User: The target is the RNA-binding protein KhpA: MTETNLETLIRTLVTPLVKHPDAVRITESETDRYHRYVLDVHPADVGRVIGRQGHVASALRTVVEGMRSKRPNSKKVRLVINDHRH
The starting nanobody is: QVQLVESGGGLVQAGGSLRLSCAASGRTSSILLTGWYRQAPGKQRELVAAIASDGRTNYGDFVKGRFTISRGNAKNTVYLQMNSLSVEDTAVYYCAALDLRLLLLGGPTEGGFHYWGQGTQVTVSS

Computed backbone of the complex, before any changes:
Amino acid sequence: MTETNLETLIRTLVTPLVKHPDAVRITESETDRYHRYVLDVHPADVGRVIGRQGHVASALRTVVEGMRSKRPNSKKVRLVINDHRH
Amino acid sequence: QVQLVESGGGLVQAGGSLRLSCAASGRTSSILLTGWYRQAPGKQRELVAAIASDGRTNYGDFVKGRFTISRGNAKNTVYLQMNSLSVEDTAVYYCAALDLRLLLLGGPTEGGFHYWGQGTQVTVSS
Repeated sequence: MTETNLETLIRTLVTPLVKHPDAVRITESETDRYHRYVLDVHPADVGRVIGRQGHVASALRTVVEGMRSKRPNSKKVRLVINDHRH
Repeated sequence: QVQLVESGGGLVQAGGSLRLSCAASGRTSSILLTGWYRQAPGKQRELVAAIASDGRTNYGDFVKGRFTISRGNAKNTVYLQMNSLSVEDTAVYYCAALDLRLLLLGGPTEGGFHYWGQGTQVTVSS
């Protein structure tokens, strides 16, 4: 029983949603307040990951941010969907 | 559609163990993630554990290694093995599932999930 790699979870959820899975990149970083996972997808796939009225993005964030480990002194998790070329 | 049915709840003494089961039926081939939530009276529902279709798992911090989520190889069944139970674990435990097809269609979610079971009561006595 070990802490799950959230990058792998995000990739598992996102890969079926996109037309260009080879362009999926997940970058982990840390800010003062958050442990951040930044999701980059092919520009043509941004709309698919956001979804109609933002429903896809909302579901992804709720699941990913709710699954984080809350160890003492750990930061909250934030999923950021990078919107390139809008 | 997908139906989720929980079982395995009951009364157990502190320090004891229970194994919960979540049996999924219907159009289950597009399920990406199955999880367990719990809700105690007067408290908000909280994530206990989740297992992705590729076998990756994640746990709420309060679990602290006491619970294990797993999937049965021969069935659309997900288990939650709960060990070292304490009175603070008393709650209704719910199974929930995230469906790829509904995600793509923008279907509404509750707590990030598309399907929910009816819940099974776990009561831990001291």
How does it sit on the target?

Advisor: All structures and binding verdicts here come from computation, not experiment. Numbering is sequential along each chain, without an antibody scheme.

The nanobody covers a largely hydrophobic helical surface. In CDR1, L32 rests against target L13 and P16. Binder L33, L47, A50 and N58 gather around target M67, while D54 in CDR2 hydrogen-bonds to target T12. From CDR3, L100 meets target P16, L103 and L104 reach target L17, and F113 lies against target V63.

User: What does L33V/D54S do?

Advisor: Predicted binding is far weaker, so the starting design remains the parent. Both replacements shorten contacting side chains: L33 lay against target M67, and D54 bonded to target T12. The variant has no reliable placement, so neither loss can be singled out.

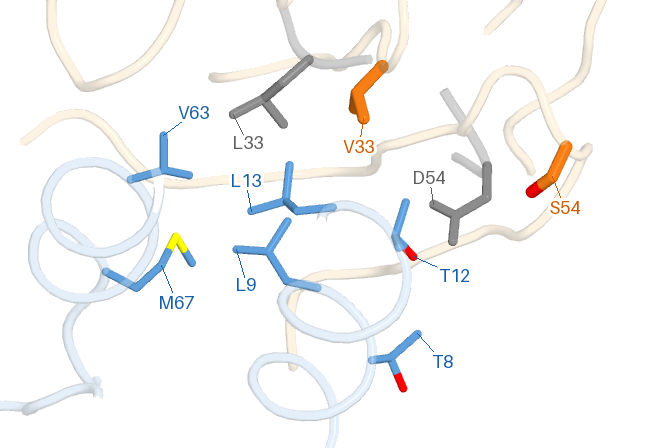
L33V/D54S is shown near target T12, L13 and M67, with old side chains gray, new ones orange and target residues blue. Only one of the repeated predictions is pictured each time, with dashes for its possible hydrogen bonds; a bond that most other predictions lack is treated as absent in the text.

User: And L104R, in CDR3?

Advisor: It comes out far ahead in the prediction and becomes the parent. Leucine lay against target L17, whereas arginine hydrogen-bonds to the backbone of target P16. A long side chain with a donor at its tip plausibly suits this helix end, where carbonyls can lack partners. Binder N58 also gains contact with target L9.

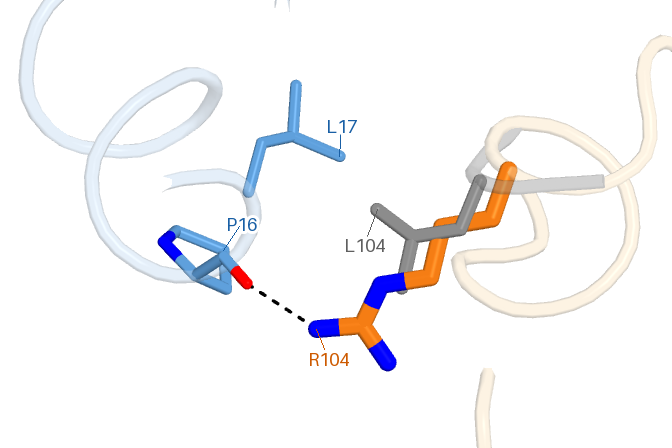
L104R is shown beside target P16 and L17.

User: How about R56Q?

Advisor: It is predicted to be harmless but no improvement, so the parent keeps R56. Arginine at this CDR2 position touches target T8, and glutamine touches both T8 and L9. The positive charge seems dispensable in this pose.

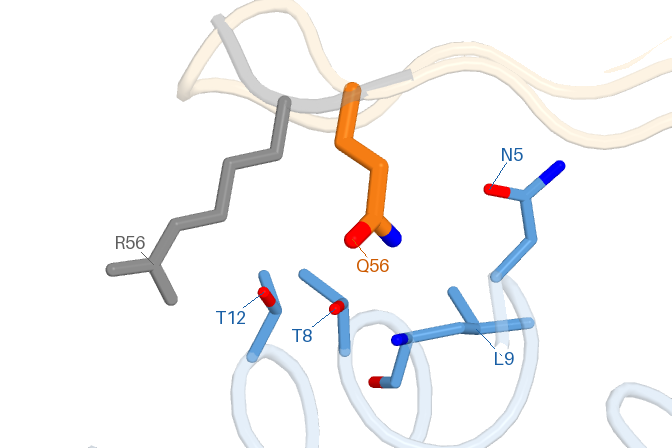
R56Q appears with target N5, T8, L9 and T12.

User: What happens with N58A, also in CDR2?

Advisor: The modelled interaction gets weaker. Asparagine hydrogen-bonds to target T4 and touches L9 and M67, while the small, nonpolar alanine keeps only L9. A bond from the backbone of binder G106 to target H55 also disappears.

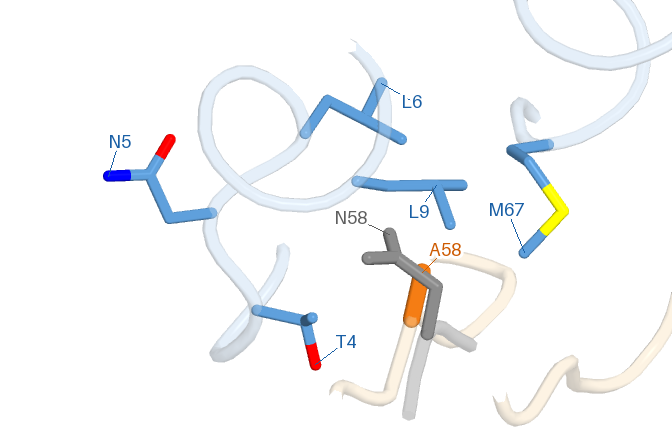
N58A is drawn among target T4, L9 and M67.

User: What about R104I?

Advisor: It underperforms in silico. Isoleucine rests against target L17 and bonds through its own backbone to target H55, but its side chain cannot make arginine's hydrogen bond to P16. As with leucine, hydrophobic contact appears a poor substitute.

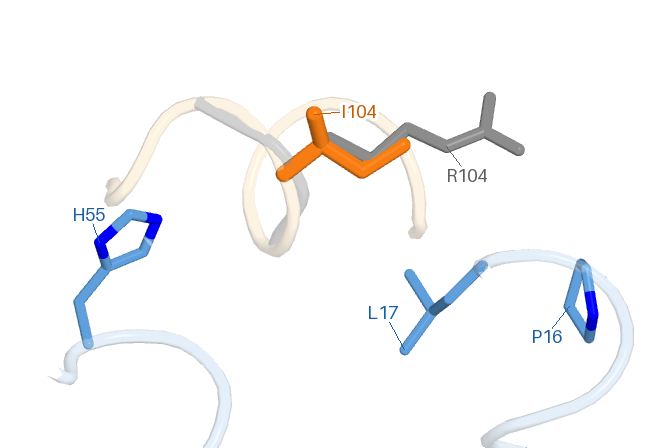
R104I is shown with target P16, L17 and H55.

User: And T28I/R104M?

Advisor: The pair is predicted to be harmful. Position 28 in CDR1 has no lasting target contact with either side chain. Methionine only grazes target L17 and V56 and gives up the P16 bond, making it the likelier cause, though the replacements are not separated.

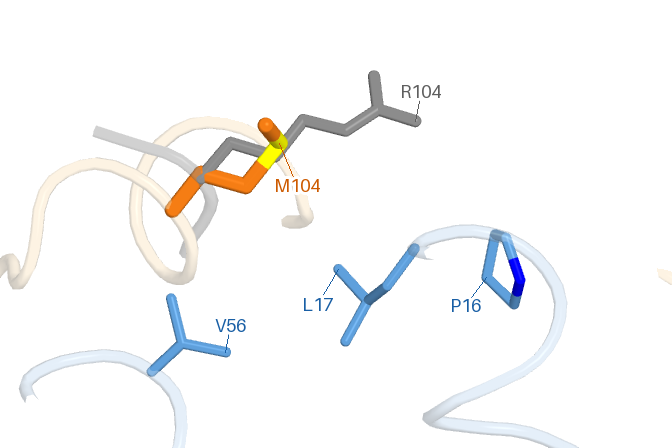
R104M appears beside target P16, L17 and V56.

User: How does L32W/A50V fare?

Advisor: It comes out behind in the prediction. Leucine 32 spans target L13 and P16, while the bulkier tryptophan meets T12 and L13 and leaves P16. At binder position 50, alanine only skims target M67, and valine only skims L9 and M67. The lost proline contact may matter, but either replacement could be responsible.

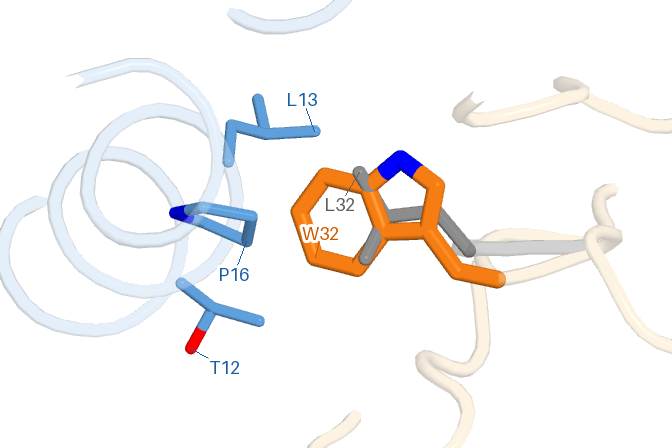
L32W is drawn against target T12, L13 and P16.

User: What does N58A/G107V give?

Advisor: Predicted binding is stronger, and both replacements join R104 in the parent. A58 touches target M67 but loses asparagine's bond to T4 and contact with L9. Since N58A alone was unfavorable on the same parent, G107V accounts for the gain in this combination.

Neither glycine nor valine at this CDR3 position touches the target steadily, so direct contacts don't explain it. Valine may restrict the loop's flexibility. Elsewhere, binder L33 gains target V63.

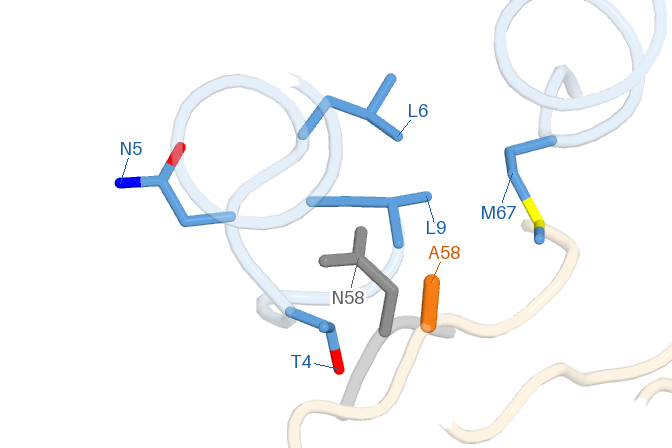
N58A is shown near target T4, L9 and M67.

User: And L100Y/G112H, both in CDR3?

Advisor: The modelled interaction gets much weaker. Tyrosine loses leucine's contact with target P16. Where glycine only brushed the helix, histidine presses against target T62 and V63 and bonds to the T62 backbone. However, the nanobody shifts: its L33 and L47 lose target V63, and its R56 approaches the similarly charged target R11. The new local contacts apparently cannot offset the wider disruption.

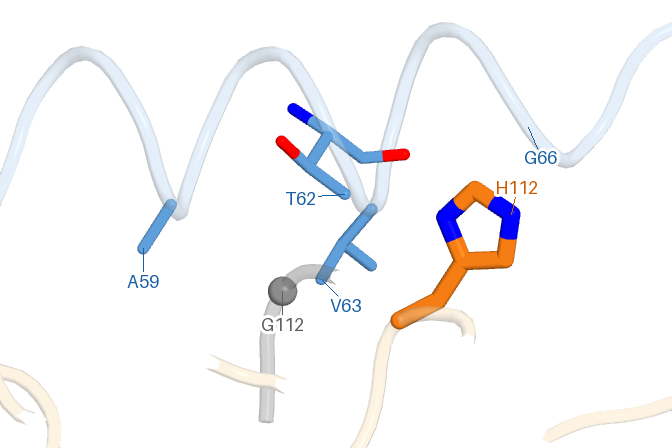
G112H appears with target A59, T62, V63 and G66.

User: What about T109F in the same loop?

Advisor: It underperforms badly in silico. Threonine touches target A59, and phenylalanine adds S58 and T62, but the pose moves. Binder L33 loses target L13, and the backbone of binder T57 loses its bond to target T4. The ring seems to fit only by displacing other parts of the interface.

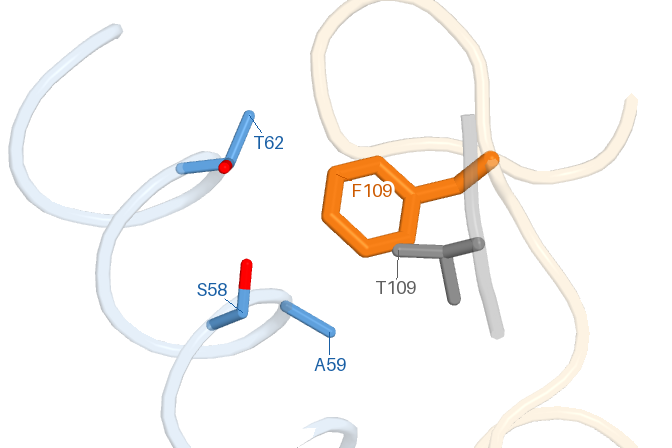
T109F is drawn beside target S58, A59 and T62.

User: How does L103K/R104K compare?

Advisor: It falls far behind in the prediction, with no dependable pose. In the parent, L103 sits against target L17 and V56, and R104 bonds to target P16. Placing a charge on that hydrophobic patch is probably costly, and lysine may imitate arginine poorly, but their shares are unknown.

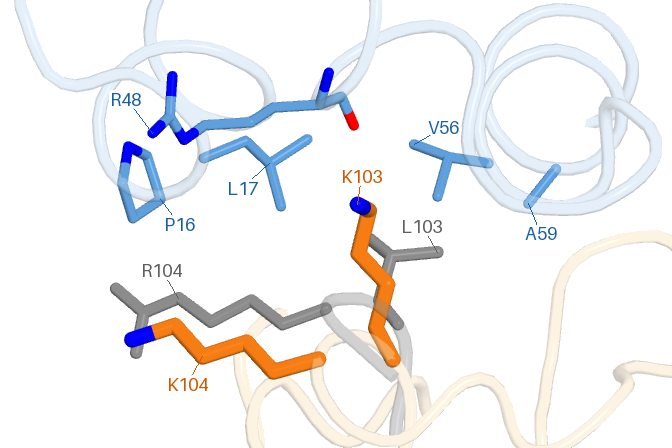
L103K/R104K is laid onto the parent's pose near target P16, L17 and V56.

User: And R104Y/G111E?

Advisor: Predicted binding is much weaker. Tyrosine keeps the bond to target P16 and touches L17, while glutamate, like glycine at this CDR3 position, just brushes target T62. These local contacts don't explain the drop. Farther away, binder D54 loses target T12 and binder A58 loses target M67. Keeping the P16 bond is evidently not enough.

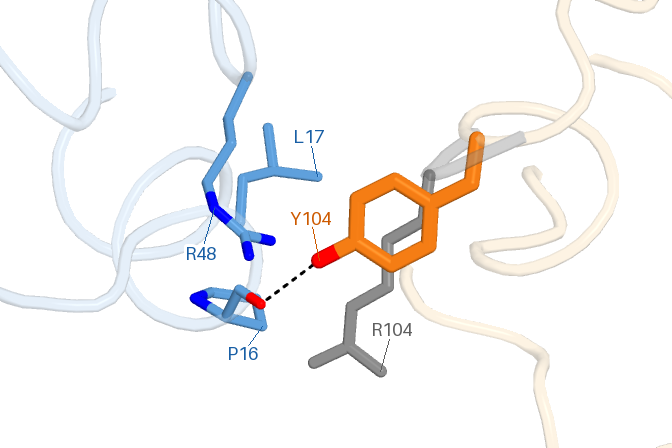
R104Y is shown with target P16, L17 and R48.

User: What happens with A50W/P108S?

Advisor: It outperforms the parent in silico and takes its place. In CDR2, alanine hardly reached target M67, whereas tryptophan spreads across T8, L9 and M67, plausibly filling spare room. In CDR3, proline touched target H55 and serine meets A59.

The pose shifts, bringing binder L98 onto target L13 and V63 and binder L103 onto target L60, while binder L33 and L47 leave V63. This variant alone cannot divide the credit.

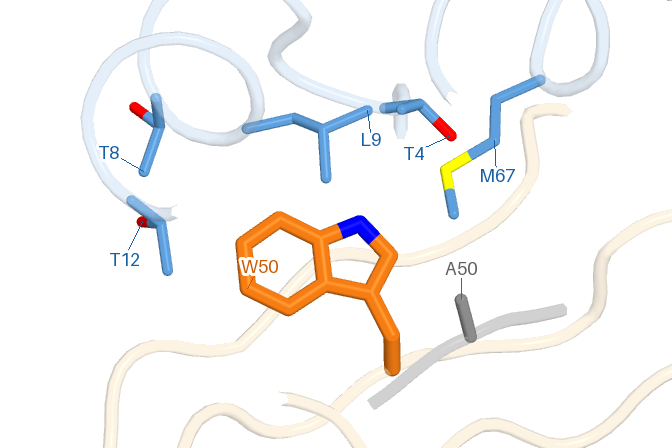
A50W appears among target T8, L9 and M67.

User: How about R56Y/G111Q?

Advisor: It is predicted to be very harmful, and no trustworthy placement emerges. In this parent, R56 hydrogen-bonds to target T12, and G111 lightly touches target T62 and V63. Tyrosine may disrupt that bond, or glutamine may crowd the helix where glycine fits.

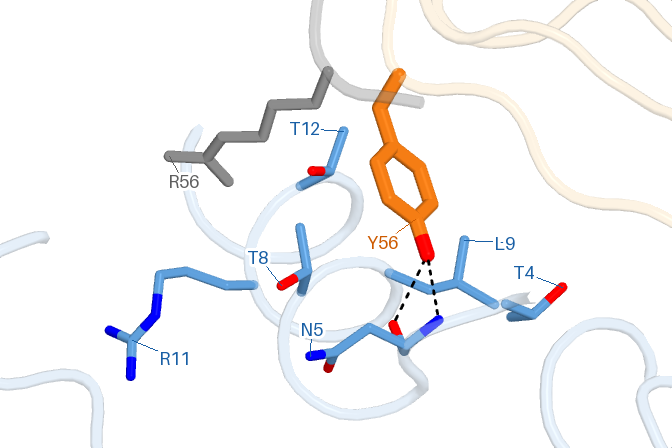
R56Y is drawn near target T8, R11 and T12.

User: And L100Y/S108Y?

Advisor: The modelled interaction gets far weaker. L100 touched target P16 and S108 touched target A59, but neither tyrosine holds a steady contact. Binder L33 also loses target L13. Both variants containing Y100 lose its P16 contact, suggesting leucine fits better, although that replacement never appears alone.

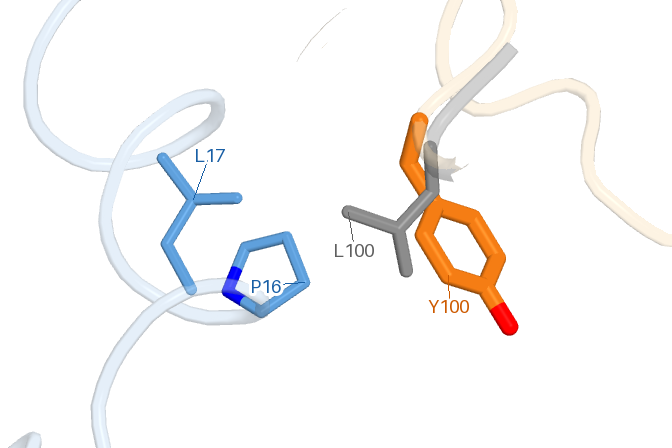
L100Y is shown beside target P16 and L17.

User: What does S108P do?

Advisor: It comes out behind in the prediction, so serine stays. The restored proline loses target A59 and finds no steady partner. The pose moves, and binder L98 leaves target L13. This isolates a benefit of serine when W50 is present, perhaps because proline constrains the loop unfavorably.

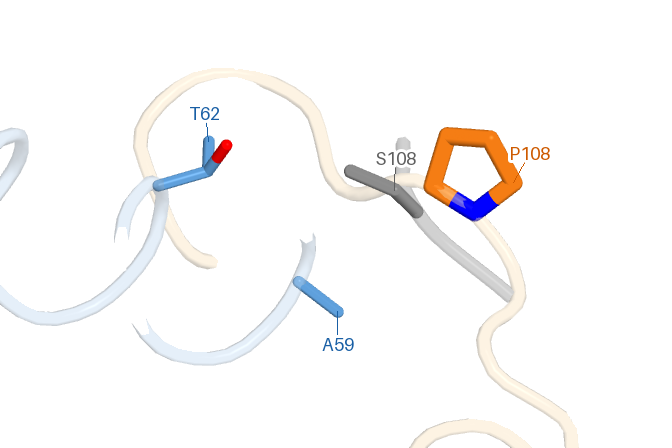
S108P appears with target A59 and T62.

User: Which design ranks highest overall?

Advisor: The one carrying A50W/N58A/L104R/G107V/P108S. Its predicted binding is far stronger than the starting design's, and its interface is modelled with confidence.

Its sequence is: QVQLVESGGGLVQAGGSLRLSCAASGRTSSILLTGWYRQAPGKQRELVAWIASDGRTAYGDFVKGRFTISRGNAKNTVYLQMNSLSVEDTAVYYCAALDLRLLRLGVSTEGGFHYWGQGTQVTVSS

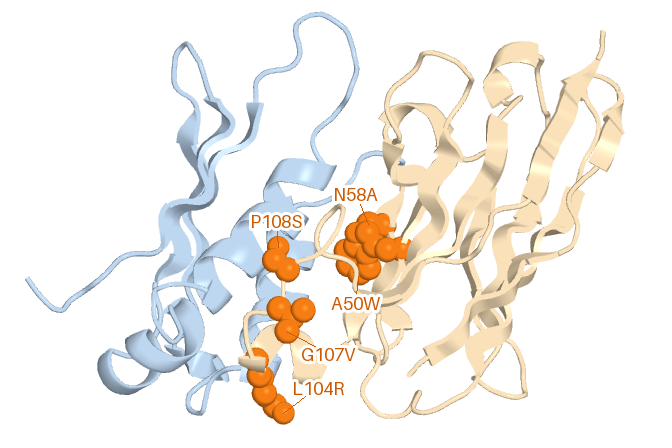
The whole complex shows the target in pale blue and the binder in pale orange, with side chains that differ from the start as orange spheres.

User: What does this target want from a binder?

Advisor: The predictions favor hydrophobic coverage of its helices. Binder leucines 32, 33 and 98 gather on target L13, L100 covers target P16, and L103 meets target L17 and L60. Binder L47 and the aromatic W50 and F113 surround target M67.

Around that core they favor hydrogen bonding, most clearly from arginine at binder 104 to the backbone of target P16. Binder R56 and D61 also bond to target T12 and S69, respectively. Within CDR3, they prefer valine at 107 alongside A58, serine at 108 alongside W50, and threonine at 109.

They disfavor purely hydrophobic side chains at binder 104 and phenylalanine at 109. Less certainly, because the evidence comes from paired replacements, they argue against a charge at 103, tyrosine at 100 or 108, shortening 33 and 54 together, and larger side chains in place of glycines 111 and 112.